Scientist: An arginine stands out on this target, PhiH1 repressor from Halobacteriales: a long, positively charged side chain on a strand, with small nonpolar residues beside it and a glutamate close by. I want to learn what a nanobody needs in order to bind there. These are the two chains.
Target, PhiH1 repressor: MRHSASWQNLWDDRILEIASLDDDGVVSVGDLSNHDLIRTSRSTVSRRCKKLAEHGLFRRVAEGVYVITDEGRGYLEGEYDVDQGIWLDQNQAEDGPTGPDAGTEEANGA
Starting nanobody: QVQLQESGGGLVQAGGSLRLSCAASGSFIINEPMGWYRQAPGKQREFVAISLVPSQQKAGSVKGRFTISRDNAKNTVYLQMNSLEPEDTAVYYCNVWDYAASYWGQGTQVTVSA

Folding the sequences together gives this model.
Amino acid sequence: MRHSASWQNLWDDRILEIASLDDDGVVSVGDLSNHDLIRTSRSTVSRRCKKLAEHGLFRRVAEGVYVITDEGRGYLEGEYDVDQGIWLDQNQAEDGPTGPDAGTEEANGA
Amino acid sequence: QVQLQESGGGLVQAGGSLRLSCAASGSFIINEPMGWYRQAPGKQREFVAISLVPSQQKAGSVKGRFTISRDNAKNTVYLQMNSLEPEDTAVYYCNVWDYAASYWGQGTQVTVSA
Repeated sequence: MRHSASWQNLWDDRILEIASLDDDGVVSVGDLSNHDLIRTSRSTVSRRCKKLAEHGLFRRVAEGVYVITDEGRGYLEGEYDVDQGIWLDQNQAEDGPTGPDAGTEEANGA
Repeated sequence: QVQLQESGGGLVQAGGSLRLSCAASGSFIINEPMGWYRQAPGKQREFVAISLVPSQQKAGSVKGRFTISRDNAKNTVYLQMNSLEPEDTAVYYCNVWDYAASYWGQGTQVTVSA
């Protein structure tokens, strides 16, 4: 399950998904603006890509060119909470950042 | 400070080929992304192709017709443009991205006649 943040809009997930399917994880604002699944203006696409980069889901690598980060892929897979800026353990998805397995860090007799 | 010098533009008939070059000098940025953008009259500048760090290259909508390559020893990036169409007519700009800022060349005109 994806853990969306309040700053996201409906195009953000679609943009990240398109980037994740690219062999190199790279997209351009121009190509996104012409994509069948992106039905908004070029200026809106540009703003969303910048917003995704501000929150660490993209990295800007050139003018109008972005690459999806490990955090961006983790967000899509429900493994990264972008609002809290933390990685989620699958065994701890129902509670905080620690659970039975992670709790062994300080209580582990091993 | 990076300085960029483009060359290789000109007039060509549809179906023809051109090779653009961009040499970077000044404050040297080895292994930074270097790429090509273009701007047709009345349109916004659009991404054409980029050579990311040494093992990764990406072409935009011109994939299959344009090939980017890089000579790191000369700090030069090349754009081989094949099967040119009138829609490729534009000023082609070289760009270097140094993480914080973009550096642009002066541009080279490519004109493709029908």

Colleague: The arginine is the target's Arg60; its neighbors are Val61, Ala62 and Glu63. Numbers simply count along each chain as shown, so they won't match the usual antibody schemes. Every structure and every verdict we discuss is computed, and nobody has tested the binding at the bench. The starting nanobody is the first reference, and its predicted placement on the target can't be trusted in detail.

Scientist: The first step changes one residue in CDR2 and two in CDR3: Ile50Glu, Trp97Leu and Ser102Thr. Is this variant predicted to be the better binder?

Colleague: No, it's predicted worse, so the reference stays as it was. Neither version has a reliable placement, so there are no contacts to compare. The contacts can't explain the drop or say which of the three mutations matters.

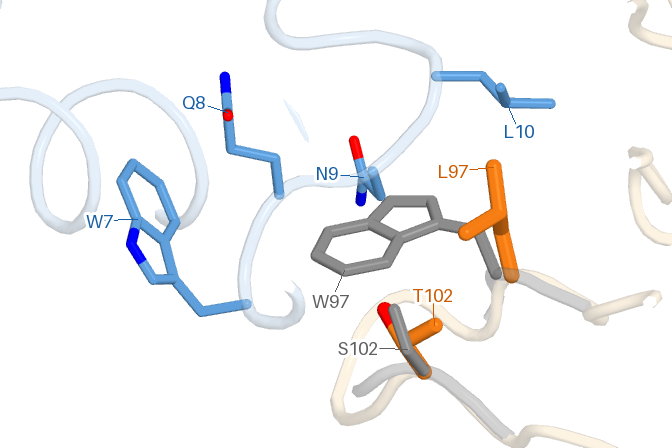
Close-up of Trp97Leu and Ser102Thr, with the old binder laid onto the new pose: old side chains gray, new ones orange, and the target's Trp7, Gln8, Asn9 and Leu10 blue. Here and below, any dashes link polar atoms that lie close in one sampled model; the text counts only contacts that most of the models share.

Scientist: Next come Leu52Asn in CDR2, with Asn95Val and Ser102Gly in CDR3. Is that version a better binder than the reference?

Colleague: No, it's predicted to be a poorer binder, and the reference is unchanged. Again neither placement is dependable. Asn52 is more polar than leucine, and Gly102 has no side chain to offer, but nothing here ties the loss to either one.

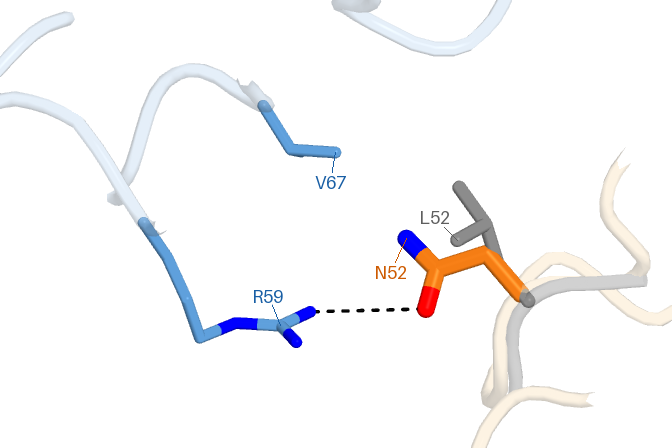
Close-up of Leu52Asn, with the old binder laid onto the new pose and the target's Arg59 and Val67 drawn.

Scientist: Then Ile50Leu in CDR2 with Asn95Thr and Trp97Phe in CDR3. Is this set bad news for binding?

Colleague: Neither good nor bad, by the prediction: it's about level with the reference, which stays. Ile50Leu swaps one nonpolar side chain for another of the same size, and Trp97Phe keeps an aromatic ring. Without a trustworthy placement, that is as far as the comparison goes.

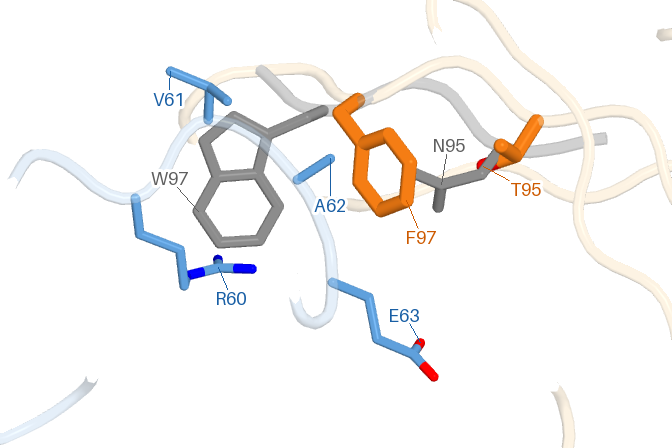
Close-up of Trp97Phe and Asn95Thr, with the target's Arg60, Val61, Ala62 and Glu63 drawn.

Scientist: Now Val53Glu and Gln57Ser in CDR2, together with Trp97Phe in CDR3. Verdict?

Colleague: Beneficial, by the prediction, and all three mutations carry forward into a new reference. Now there are contacts to read. The binder's Phe97 lies against the target's Arg60, Val61 and Ala62, and Ser57 rests on Val26, while Glu53 has no lasting partner. A nonpolar ring probably suits Val61 and Ala62. Still, Trp97Phe brought no gain in its earlier company, so the credit belongs to the set.

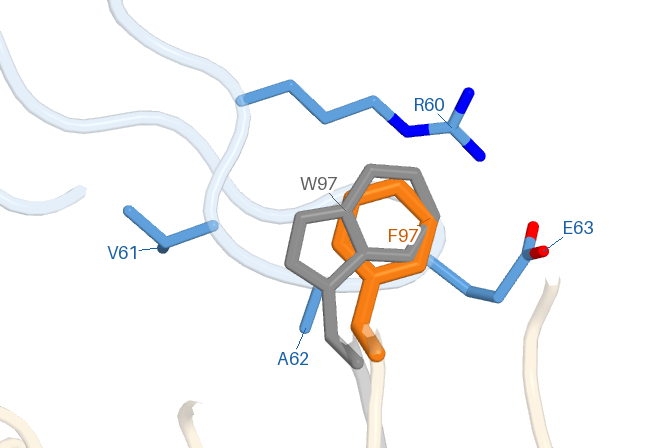
Close-up of Trp97Phe, with the target's Arg60, Val61, Ala62 and Glu63 drawn.

Scientist: From that reference, one step combines Asn31Asp in CDR1 with Leu52Phe, Ser55Ile and Lys58Tyr in CDR2. Would you keep this variant or drop it?

Colleague: Keep it; binding is predicted to improve, and all four mutations join the reference. Leu52 rested against the target's Val61, and Phe52 covers both Val61 and Val26. My inference is that the larger nonpolar side chain suits these two valines. Residue 55 stays against the target's Asp24 as serine or isoleucine. Tyr58 only grazes the target's Asp31, and the binder's own residue 31 has no lasting contact before or after. The four came together, so their shares are unknown.

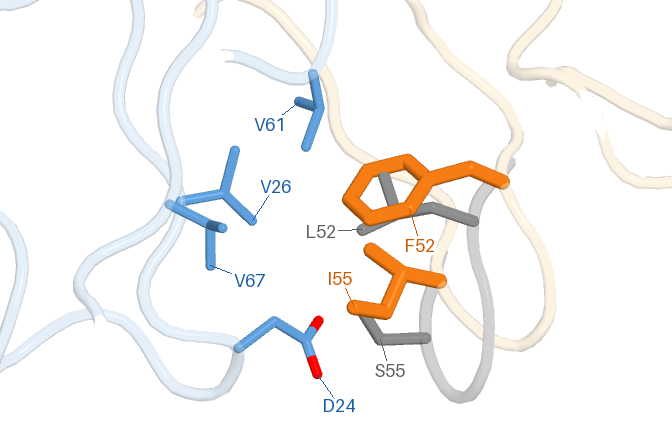
Close-up of Leu52Phe and Ser55Ile, with the target's Asp24, Val26, Val61 and Val67 drawn.

Scientist: Here is a single mutation near the end of CDR3: Ser102Asp. Would you expect it to help the binder engage the target?

Colleague: Yes, it's predicted to help, and Asp102 enters the reference. Ser102 merely brushed the target's Glu63. Asp102 forms a salt bridge with Arg60 instead. Opposite charges attract, which likely accounts for the gain, and because nothing else changed, the credit goes to this mutation alone.

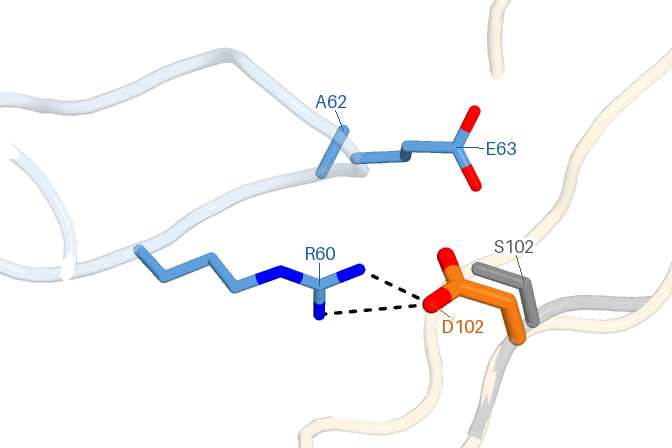
Close-up of Ser102Asp, with the target's Arg60, Ala62 and Glu63 drawn.

Scientist: Back in CDR1, Phe28Ile and Glu32Ile are made together. Is this variant predicted to be the better binder?

Colleague: Yes, predicted better, and both isoleucines are carried forward. The contacts don't say why: neither position has a lasting contact with the target, before or after. The benefit may be indirect, and the two mutations can't be separated.

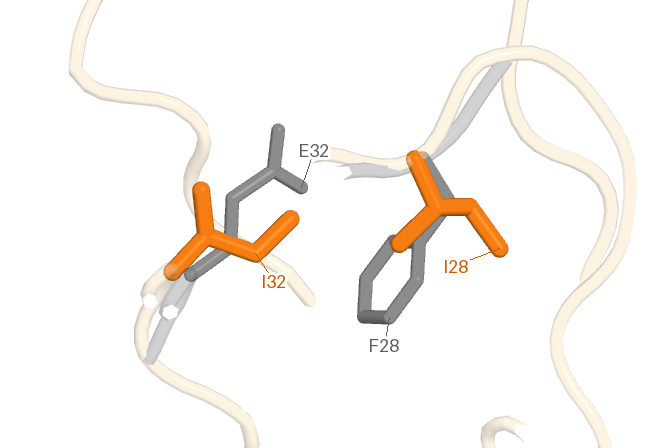
Close-up of Phe28Ile and Glu32Ile, with no target residue close enough to be drawn.

Scientist: The next step takes Pro33Val in CDR1 with Tyr99Asp and Asp102Tyr in CDR3. Is that version a better binder than the reference?

Colleague: No, it's predicted to be a far poorer binder, so the reference keeps Pro33, Tyr99 and Asp102. Residue 33 sits against the target's Val61 either way. Tyr99 grazed Arg60, and Asp99 doesn't. Tyr102 gains plenty: hydrogen bonds to Arg60 and to the backbone of Glu63, plus contact with Ala62 and Glu63. What it lacks is the negative charge that made the salt bridge with Arg60, and that may be much of the cost. Phe52 also loses a contact with the target's Val67. With three mutations at once, none can be blamed alone.

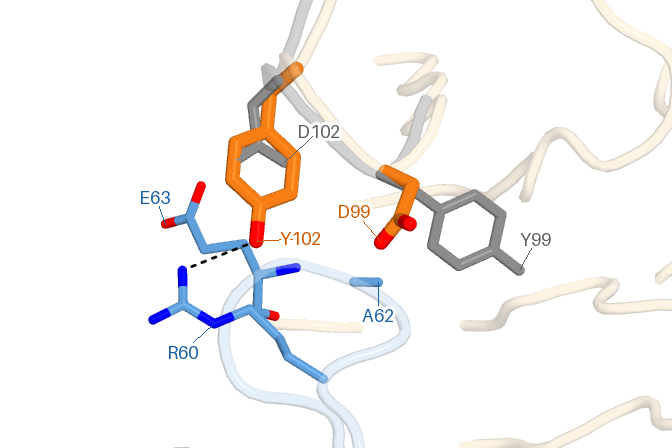
Close-up of Asp102Tyr and Tyr99Asp, with the target's Arg60, Ala62 and Glu63 drawn.

Scientist: Then Ile50Trp in CDR2, with Phe97Glu and Asp102Tyr in CDR3. Is it bad news for binding?

Colleague: Yes, very bad news, as predicted, and the reference stands. In the reference, Ile50 rests on the target's Val61, Phe97 covers Arg60, Val61 and Ala62, and Asp102 pairs with Arg60. The variant has no dependable placement, so none of those contacts can be counted on. A charged Glu97 is probably a poor match for the nonpolar Val61 and Ala62, though the step doesn't isolate it.

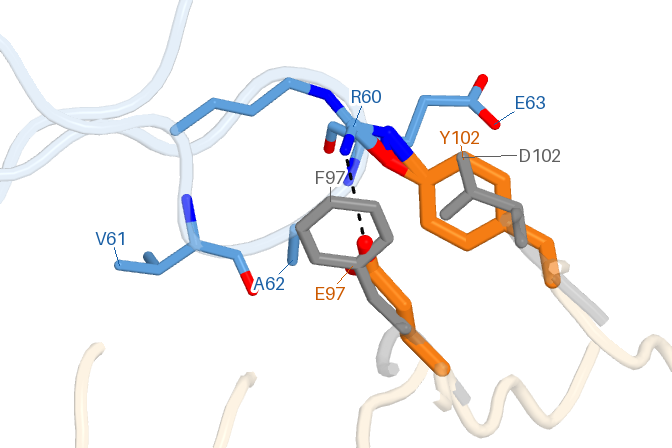
Close-up of Phe97Glu and Asp102Tyr, with the target's Arg60, Val61, Ala62 and Glu63 drawn.

Scientist: Tyr99Asp now comes alone, in the middle of CDR3. Verdict?

Colleague: Detrimental, by the prediction, so Tyr99 stays in the reference. The tyrosine's light touch on the target's Arg60 disappears, and Asp99 finds no lasting contact in its place. That loss may contribute, but it's a small one. Elsewhere, Asp102 ends up close to Glu63, which carries the same charge, and Phe52 loses its contact with Val67.

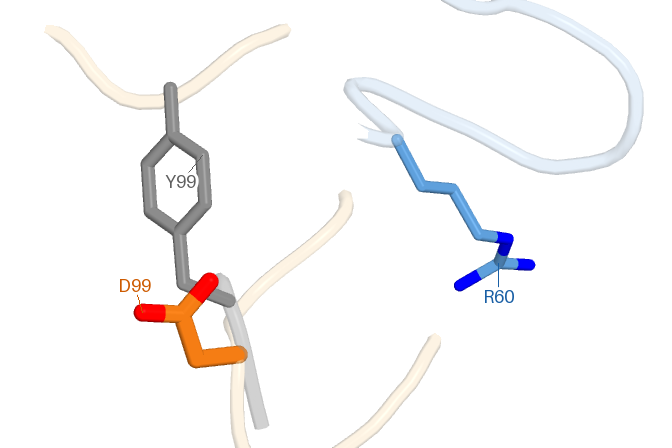
Close-up of Tyr99Asp, with the target's Arg60 drawn.

Scientist: Another single mutation: Asp102Trp. Keep it or drop it?

Colleague: Drop it; binding is predicted to suffer badly, and Asp102 remains. Trp102 lies against the target's Arg60, Ala62 and Glu63, so it has no shortage of contact. But the salt bridge with Arg60 is gone, as an uncharged side chain can't form one. The binder's Arg45 also loses its salt bridge with Glu63, and Phe97 loses its hold on Arg60 and Val61. The likely lesson is that surface contact here doesn't make up for lost charge pairing.

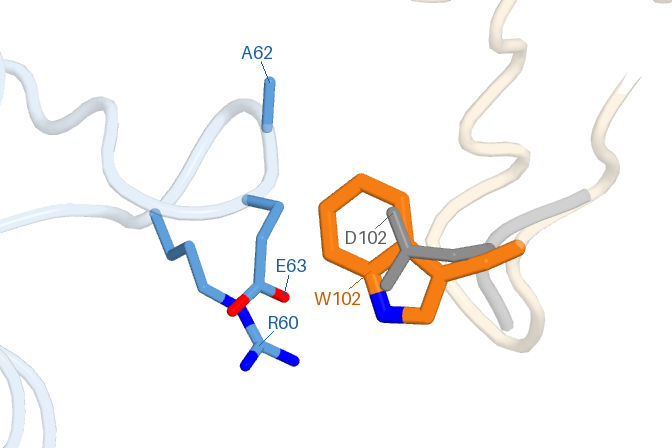
Close-up of Asp102Trp, with the target's Arg60, Ala62 and Glu63 drawn.

Scientist: Next are Pro54Gly and Gln56Leu in CDR2, with Asp98Ile in CDR3. Would you expect them to help the binder engage the target?

Colleague: Yes, they're predicted to help, and all three move into the reference. Their own contacts are thin: Leu56 grazes the target's Asp24, while residues 54 and 98 have no lasting contact before or after. The gains show up at unchanged residues. Glu53 now forms a salt bridge with the target's Arg59, and Asp102 adds a hydrogen bond to the backbone of Glu63 and rests against that residue. Phe52 gives up Val67. How the three mutations bring this about, and which one matters, the contacts don't show.

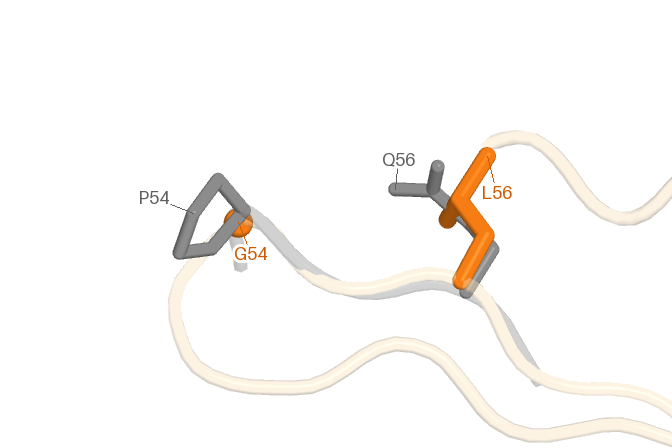
Close-up of Gln56Leu and Pro54Gly, with no target residue close enough to be drawn.

Scientist: On that new reference, CDR3 gets Ala100Glu alone. Is this variant predicted to be the better binder?

Colleague: No, it's predicted comparable, and the reference keeps Ala100. Both alanine and glutamate only skim the target's Arg60. The added negative charge forms no salt bridge, which probably explains why it earns nothing.

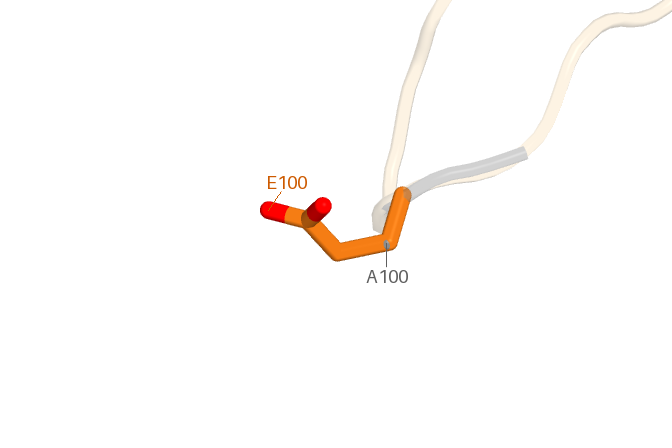
Close-up of Ala100Glu, with no target residue close enough to be drawn.

Scientist: What about the CDR3 trio Tyr99Asp, Ala100Glu and Ala101Thr? Is it a better binder than the reference?

Colleague: No, the prediction puts them on par, so the reference doesn't change. Residue 100 now makes a hydrogen bond to the target's Arg60, but through its backbone, not its new side chain. Residues 99 and 101 have no lasting contact in either version. Tyr99Asp was harmful by itself earlier, when Tyr99 still touched Arg60. In this reference that touch is already absent, so there may be less to lose.

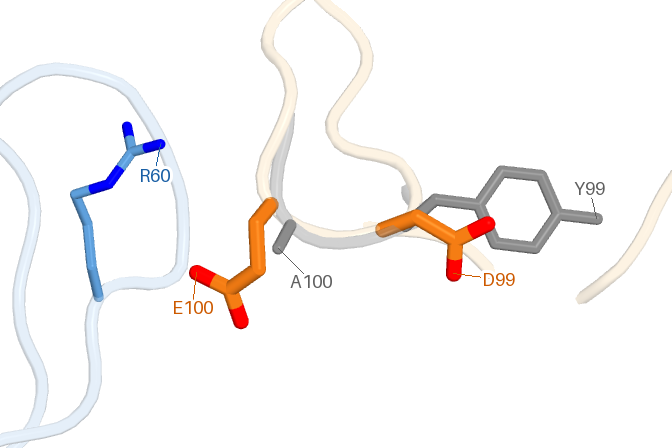
Close-up of Ala100Glu and Tyr99Asp, with the target's Arg60 drawn.

Scientist: Ile30Glu in CDR1 is paired with Ala100Glu in CDR3. Bad news for binding?

Colleague: Neither good nor bad, as predicted, and the reference stays. Residue 30 has no lasting contact as isoleucine or glutamate, and Glu100 again only skims Arg60. The backbone of the binder's Arg45 picks up a hydrogen bond to the target's Arg42, with no visible benefit overall.

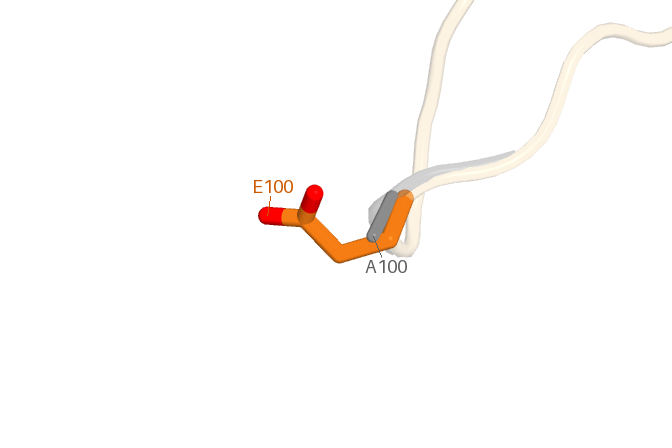
Close-up of Ala100Glu, with no target residue close enough to be drawn.

Scientist: Three aromatic mutations come together: Ile50Phe and Leu56Phe in CDR2, and Phe97Trp in CDR3. Verdict?

Colleague: Strongly detrimental, by the prediction, so the reference is kept. There, Ile50 sits against the target's Val61 and Val65, Leu56 grazes Asp24, and Phe97 covers Arg60, Val61 and Ala62. The variant has no placement to rely on. All three new side chains are larger, so crowding is a reasonable guess, but no single one can be blamed.

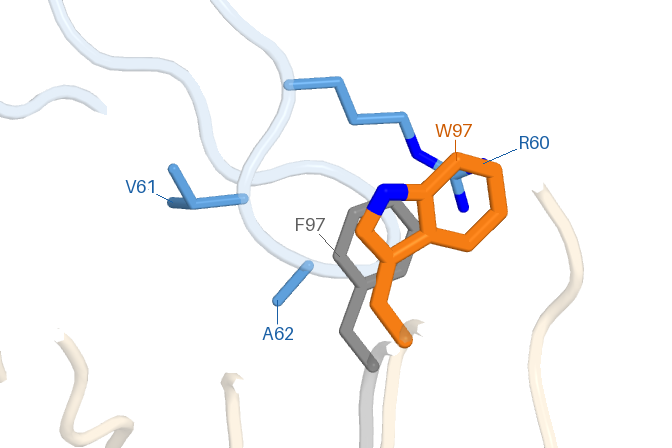
Close-up of Phe97Trp, with the target's Arg60, Val61 and Ala62 drawn.

Scientist: A single CDR1 mutation, Ile29Ser: keep it or drop it?

Colleague: Either way; binding isn't predicted to shift, and the reference retains Ile29. Neither isoleucine nor serine has a lasting contact with the target, which fits the flat result.

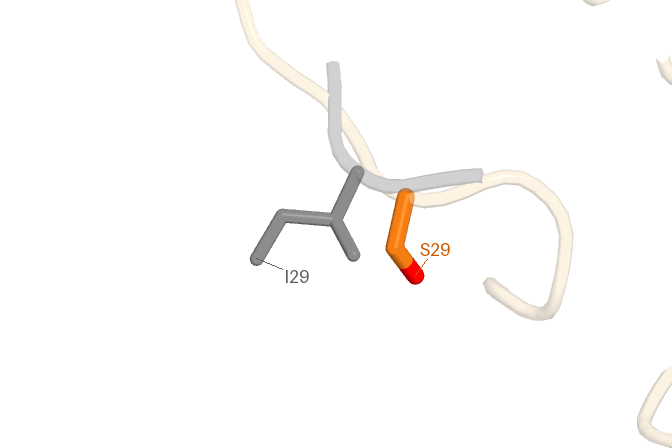
Close-up of Ile29Ser, with no target residue close enough to be drawn.

Scientist: And Ile55Leu and Leu56Gln in CDR2 with Phe97Pro in CDR3? Would you expect this set to help engagement?

Colleague: No, it's predicted to hinder engagement, and the reference holds. Residue 55 still rests on the target's Asp24, and residue 56 still grazes it. The visible change is at 97: Pro97 reaches only Ala62, where Phe97 also covered Arg60 and Val61. Proline is smaller and has no aromatic ring, which may be why. Ile50 also loses Val61, and Asp102 loses both its hydrogen bond to the backbone of Glu63 and its contact with that residue.

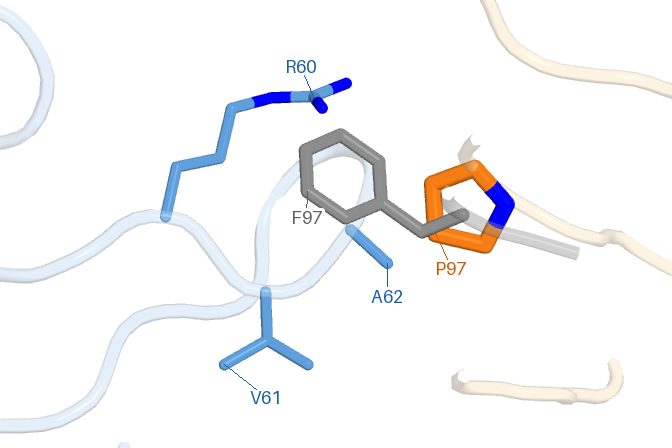
Close-up of Phe97Pro, with the target's Arg60, Val61 and Ala62 drawn.

Scientist: So which design is the best overall?

Colleague: The reference set by Pro54Gly, Gln56Leu and Asp98Ile, which no later step beats. It's predicted to bind far better than the starting nanobody, and its placement on the target is now a confident one.
Best design: QVQLQESGGGLVQAGGSLRLSCAASGSIIIDIPMGWYRQAPGKQREFVAISFEGILSYAGSVKGRFTISRDNAKNTVYLQMNSLEPEDTAVYYCNVFIYAADYWGQGTQVTVSA

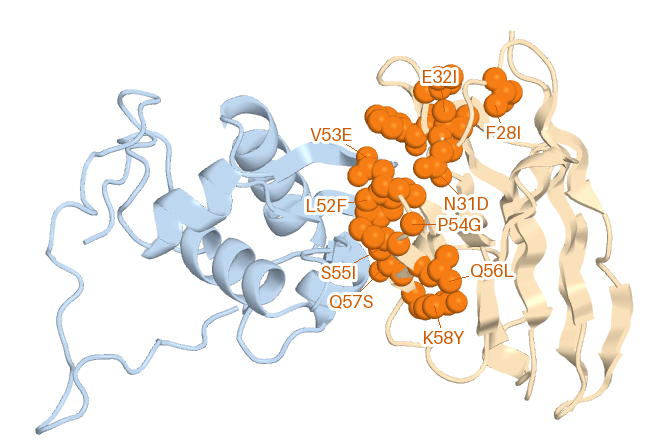
The whole final complex, with the target pale blue, the binder pale orange, and the side chains that differ from the start shown as orange spheres.

Scientist: Then what does this target want from a binder?

Colleague: First, the predictions favor a negative charge facing Arg60. Asp102 is the best-supported choice: serine is worse in a direct comparison and tryptophan far worse, while tyrosine appears only in sets that fail badly. Asp102 also bonds to the backbone of Glu63. A second acidic residue, Glu53, pairs with Arg59 in the final design, though it was never tested alone.

Second, they favor nonpolar side chains of the right size over the valines and Ala62. Phe97 covers Arg60, Val61 and Ala62; sets that put glutamate, tryptophan or proline there in its place all do worse. Phe52 sits on Val26 and Val61, and Ile50 on Val61 and Val65; sets with tryptophan or phenylalanine at 50 fail badly. These changes always came in company, so treat them as strong hints. Around the edge, Ser57 touches Val26 and Ile55 rests on Asp24.

Third, keep the framework contacts, which no step altered directly. Arg45 forms a salt bridge with Glu63, Tyr37 bonds to that residue's backbone, and Trp104 rests against it. Phe47 covers Ser28 and Val65, Gln44 bonds to Arg42, and the backbone of Gly60 bonds to the target's Asp31.

What to avoid is trading Asp102 for an uncharged side chain, however much surface it covers, or placing a charge at 97. Adding acid at position 100 buys nothing in the predictions. Positions 29 and 30 look tolerant, while 28 and 32 improved as a pair without touching the target, a reminder that contacts don't explain everything.